# Mutating an antibody against a putative archaeal ATP-dependent zinc protease domain-containing protein

Target sequence: MKKRAKVNGKIIVGLTENVGLLSTNGNRKEVMAKIDTGATKSSIDIGLATKLKLGPVIKSKMVKSAHGNKLRPVIEAEILIAGKKMKTEFTLVDRSHMKYTVLVGVSLLKHGFLVNPSKK

Starting Fv, with heavy (HC) and light (LC) chains each numbered sequentially: VH: EVQLVQSGAEVKKPGSSVKVSCKASGGSIRDLVISWVRQAPGQGLEWMGGIAPDYDAVNYAQKFQGRVTITADESTSTAYMELSSLRSEDTAVYYCARLEFDLEKGVKYIASWGQGTLVTVSS VL: NFMLTQPHSVSESPGKTVTISCTRSSGNIDDFRMYWYQQRPGSAPTTVIYRDDARASGVPDRFSGSIDSSSNSASLTISGLKTEDEADYYCQSTPEDSTEKVFGGGTKLTVL

All structures and binding outcomes here are computer predictions, not measurements.

## Round 1

Mutating HC lysine 108 to serine improves predicted affinity. The lysine forms salt bridges with target Asp45 and Asp94 and rests against Gly47, whereas serine only grazes Asp45 and Gly47. Elsewhere, LC Arg33 and Thr99 gain hydrogen bonds to the target, so the shorter side chain may let the light chain settle better. This variant becomes the parent.

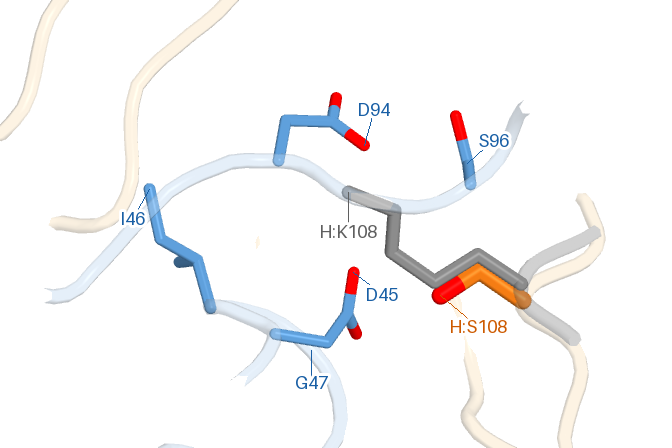
HC lysine 108 to serine, with the old side chain gray, the new one orange, and target residues including Asp45, Gly47 and Asp94 blue. In every panel, a dashed line is a polar contact in that particular model; only those that persist from model to model count as bonds in the text.

## Round 2

With HC aspartate 54 to leucine, HC glycine 106 to aspartate and LC threonine 99 to glutamate, predicted binding rises. HC Asp106 pairs with target Lys29, and LC Glu99 trades a hydrogen bond to target Asp94 for a salt bridge to Arg72. HC Leu54 makes little contact. Charge matching may explain the gain, but no mutation can be credited alone. All three carry forward.

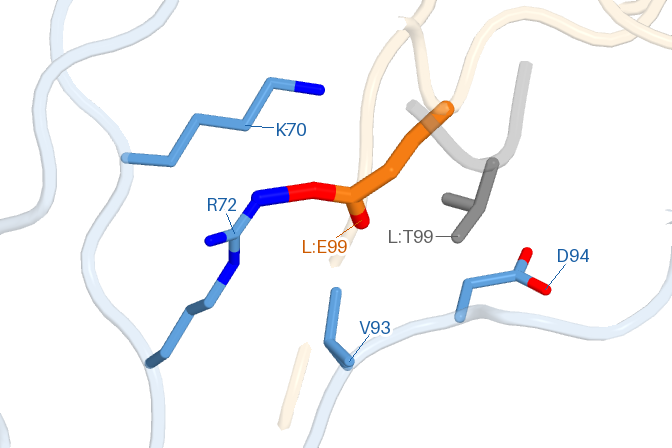
LC threonine 99 to glutamate near target Arg72 and Asp94, with the old binder overlaid on the new pose.

## Round 3

Together, HC aspartate 31 to alanine, HC tyrosine 55 to methionine and HC aspartate 106 to alanine are a non-event for modelled binding. The alanines give up salt bridges to target Lys53 and Lys29, though HC Glu104 takes over the latter. Methionine keeps part of the tyrosine's hydrophobic footing, on target Ile46, Ala49, Leu54 and Leu92, which may be enough. The parent stays.

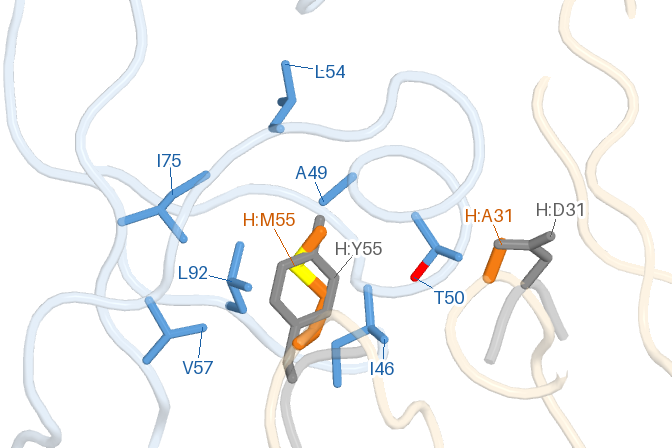
HC tyrosine 55 to methionine and aspartate 31 to alanine, with target Ile46, Thr50 and Leu54.

## Round 4

Predicted affinity is compromised by LC arginine 33 to glutamate. Both residues hold target His97, but glutamate loses the packing and backbone hydrogen bond to Lys99. Its shorter side chain cannot donate that bond, and its negative charge finds no salt bridge with the lysine. The mutation is dropped.

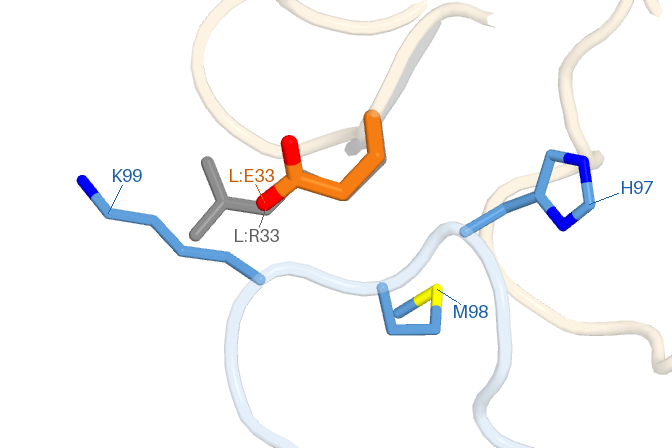
LC arginine 33 to glutamate beside target His97, Met98 and Lys99.

## Round 5

Given HC asparagine 59 to aspartate and HC leucine 103 to glutamine, computed binding stays about level. HC Asp59 turns a hydrogen bond with target Lys70 into a salt bridge. HC Gln103 still lies against target Lys51 and keeps the backbone hydrogen bond to Lys29. Similar contacts seem to replace the old ones, and the parent is retained.

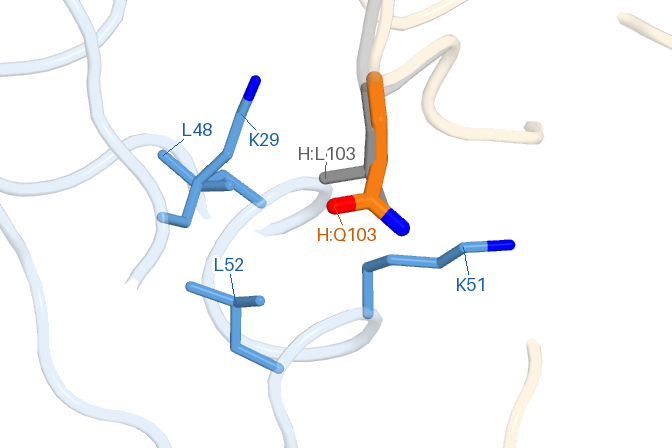
HC leucine 103 to glutamine near target Lys29 and Lys51.

## Round 6

I read LC phenylalanine 32 to isoleucine, tyrosine 35 to phenylalanine and serine 93 to asparagine as jointly neutral for predicted binding. LC Ile32 touches target His97 in place of Met98, LC Phe35 lacks the hydroxyl that bonds to target Ser96, and LC Asn93 finds no lasting partner. New backbone hydrogen bonds from LC Pro95 and Ser98 to target His97 may offset the losses. None is kept.

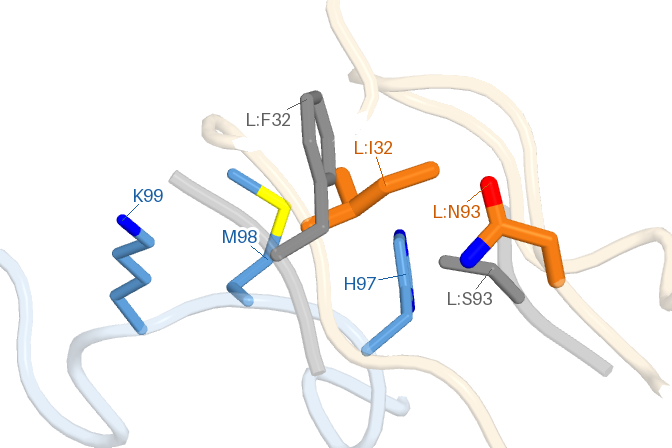
LC phenylalanine 32 to isoleucine and serine 93 to asparagine, with target His97, Met98 and Lys99.

## Round 7

Expected affinity is essentially unaltered by HC alanine 52 to tyrosine with LC lysine 101 to glutamine. The tyrosine keeps contact with target Ile46 and adds a hydrogen bond to Asp94, while the glutamine reduces a salt bridge with that same aspartate to a hydrogen bond. The effects may cancel, or both may be small. The parent stands.

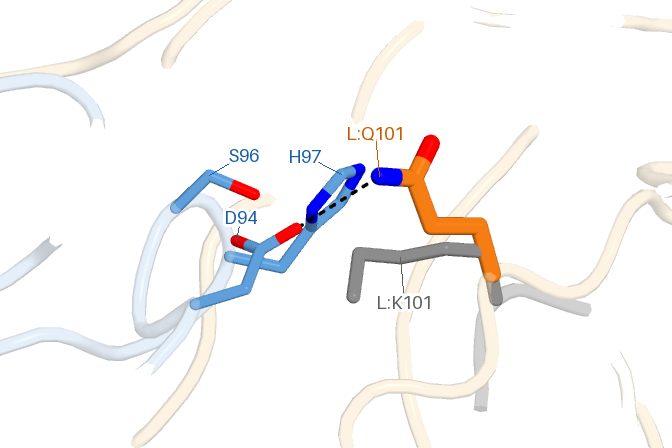
LC lysine 101 to glutamine near target Asp94, Ser96 and His97.

## Round 8

With HC aspartate 106 to leucine, HC serine 108 to lysine and LC aspartate 31 to tyrosine, predicted binding drops. Leucine forfeits the salt bridge to target Lys29, and tyrosine loses a backbone hydrogen bond to target Lys99. HC Lys108 pairs with target Asp94 again, yet round 1 suggests lysine suits this spot poorly. Any of the three could contribute, and all are discarded.

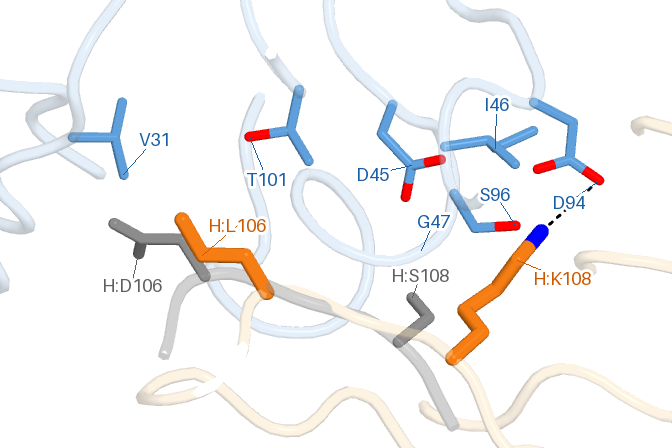
HC serine 108 to lysine and aspartate 106 to leucine, with target Val31, Gly47 and Asp94.

## Round 9

LC arginine 33 to tyrosine makes little difference to modelled binding. The ring lies along target His97, Met98 and Lys99, and the backbone bond to His97 survives. Set beside round 4, this suggests that covering this loop matters more than carrying a positive charge. The parent keeps its arginine.

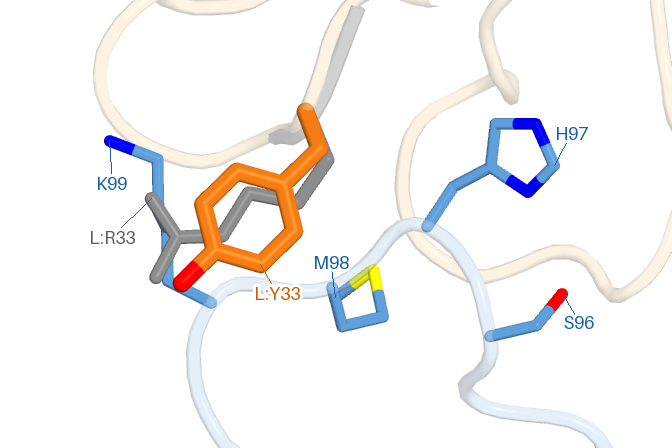
LC arginine 33 to tyrosine beside target Ser96 through Lys99.

## Round 10

For HC aspartate 31 to leucine, HC leucine 103 to tyrosine and LC tyrosine 35 to phenylalanine, computed affinity is about unchanged. HC Leu31 leans on target Lys53 instead of pairing with its charge, and HC Tyr103 preserves the contacts with target Lys29 and Lys51. The long hydrocarbon stems of lysines may explain this tolerance. LC Phe35 again swaps its bond to target Ser96 for packing. Nothing carries forward.

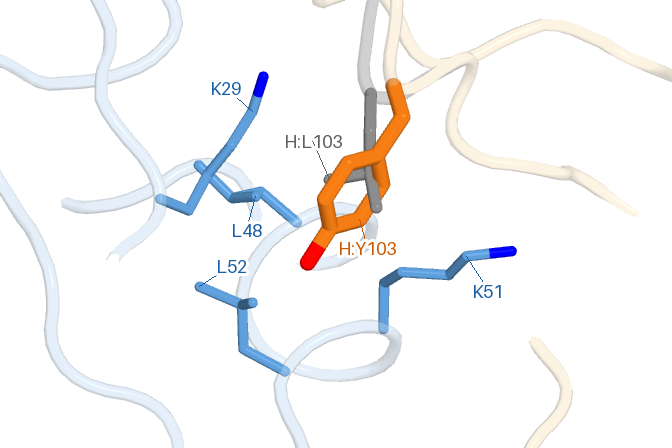
HC leucine 103 to tyrosine near target Lys29, Leu48 and Lys51.

## Round 11

Given HC tyrosine 55 to leucine, predicted binding falls. The tyrosine spans a largely hydrophobic patch and hydrogen bonds to the backbone of target Ala49 and Leu54. Leucine gains a backbone bond to target Val57, but loses both original bonds and the packing against Ile46, Val57 and Pro73. It probably lacks the reach of tyrosine, or of the methionine in round 3. The tyrosine stays.

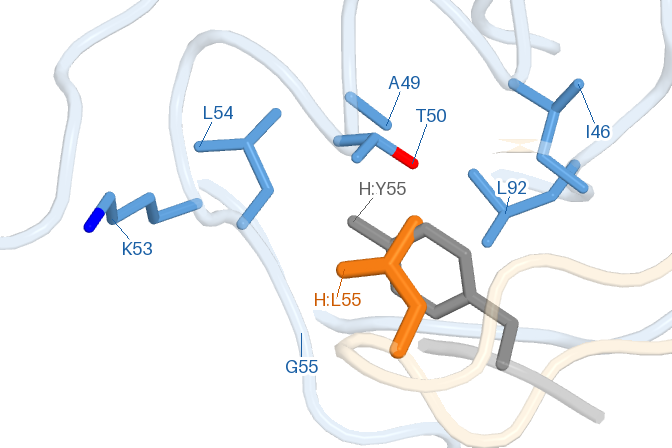
HC tyrosine 55 to leucine among target Ile46, Ala49, Leu54 and Leu92.

## Round 12

The way I see it, HC alanine 57 to methionine with LC threonine 94 to glycine is a gain for predicted binding. Where alanine touches only target Pro73, methionine also reaches Ile46 and Leu92, joining HC Tyr55 on the hydrophobic patch. Glycine largely lets go of target His97. Fuller coverage of the patch is a plausible cause, though a more flexible LC loop could also help. Both mutations enter the parent.

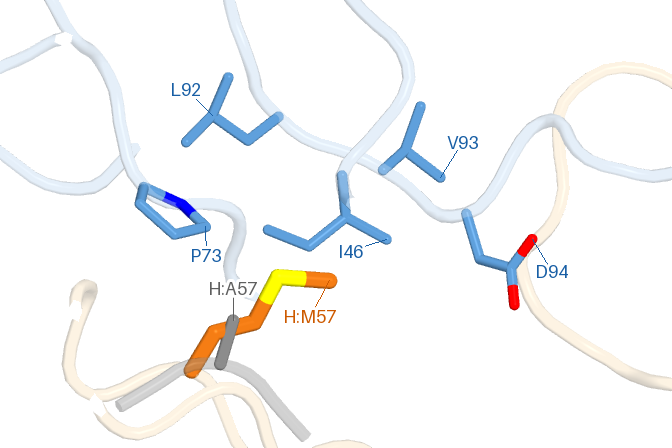
HC alanine 57 to methionine near target Ile46, Pro73 and Leu92.

## Round 13

Modelled affinity is compromised by HC tyrosine 55 to arginine, LC aspartate 31 to glycine and LC arginine 33 to tyrosine. HC Arg55 brings a charge to the hydrophobic patch and covers less of it, while LC Gly31 loses the backbone bond to target Lys99. These two are the likelier causes, since LC Tyr33 alone is neutral in round 9. The parent is unchanged.

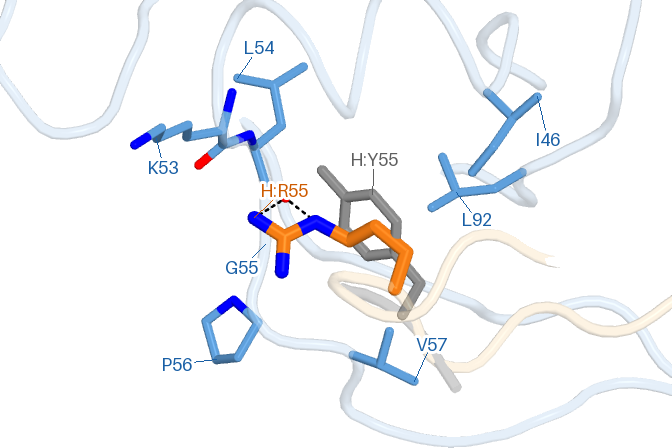
HC tyrosine 55 to arginine among target Ile46, Lys53, Leu54 and Val57.

## Round 14

With HC tyrosine 55 to tryptophan, LC aspartate 31 to phenylalanine and LC glycine 94 to histidine, predicted binding drops steeply. Tryptophan retains most of the packing but exchanges the bonds to the target backbone for one to Thr50. LC Phe31 loses the bond to target Lys99, while LC His94 gains contacts with target Ser96 and His97. Three bulkier residues may strain the fit, but the contacts do not explain so large a fall. The set is rejected.

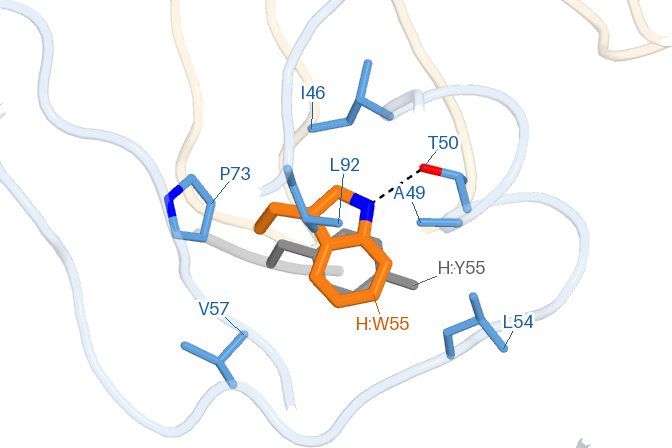
HC tyrosine 55 to tryptophan among target Ile46, Ala49, Thr50 and Leu54.

## Round 15

I count HC aspartate 31 to asparagine, HC tyrosine 55 to phenylalanine and LC phenylalanine 32 to tyrosine as a non-event for computed binding. HC Asn31 loses the salt bridge to target Lys53, and LC Tyr32 stays against target His97 and Met98. HC Phe55 keeps nearly all the packing without the hydrogen bonds, suggesting that the ring matters more than the hydroxyl. The parent remains.

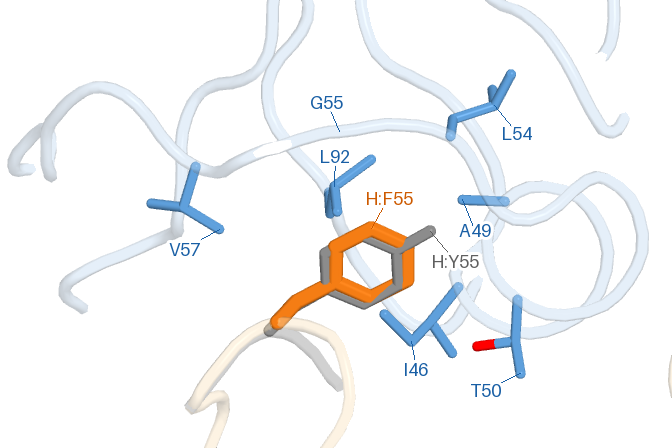
HC tyrosine 55 to phenylalanine among target Ile46, Ala49, Leu54 and Leu92.

## The final design

The best design comes from round 12 and is predicted to bind far better than the start, with a confidently modelled interface. It carries HC Leu54, Met57, Asp106 and Ser108, plus LC Gly94 and Glu99.

Final sequence: VH: EVQLVQSGAEVKKPGSSVKVSCKASGGSIRDLVISWVRQAPGQGLEWMGGIAPLYDMVNYAQKFQGRVTITADESTSTAYMELSSLRSEDTAVYYCARLEFDLEKDVSYIASWGQGTLVTVSS VL: NFMLTQPHSVSESPGKTVTISCTRSSGNIDDFRMYWYQQRPGSAPTTVIYRDDARASGVPDRFSGSIDSSSNSASLTISGLKTEDEADYYCQSGPEDSEEKVFGGGTKLTVL

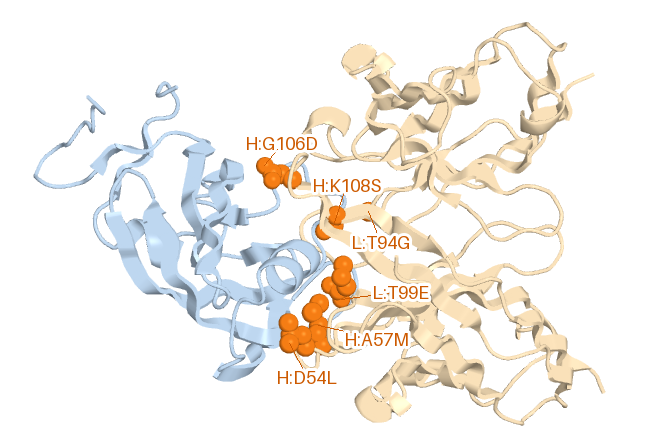
The final complex, with the target pale blue, the binder pale orange and side chains that differ from the start as orange spheres.

## What this target wants

The predictions favor broad hydrophobic coverage around target Ile46, Leu54 and Leu92. HC position 55 suits tyrosine, with phenylalanine and methionine tolerated in combinations, and HC Met57 extends the coverage. Along target His97 to Lys99, they favor a large side chain at LC position 33, arginine or tyrosine. A small serine is preferred at HC position 108. Acidic HC Asp106 and LC Glu99 complement target Lys29 and Arg72, although neither is tested alone and each salt bridge can be lost in a neutral variant.

The clearest things to avoid are HC Leu55, LC Glu33 and HC Lys108, the last despite its salt bridges. Arginine or tryptophan at HC position 55 and replacements of LC Asp31 also warrant caution: they appear only alongside other mutations, but always with weaker predicted binding.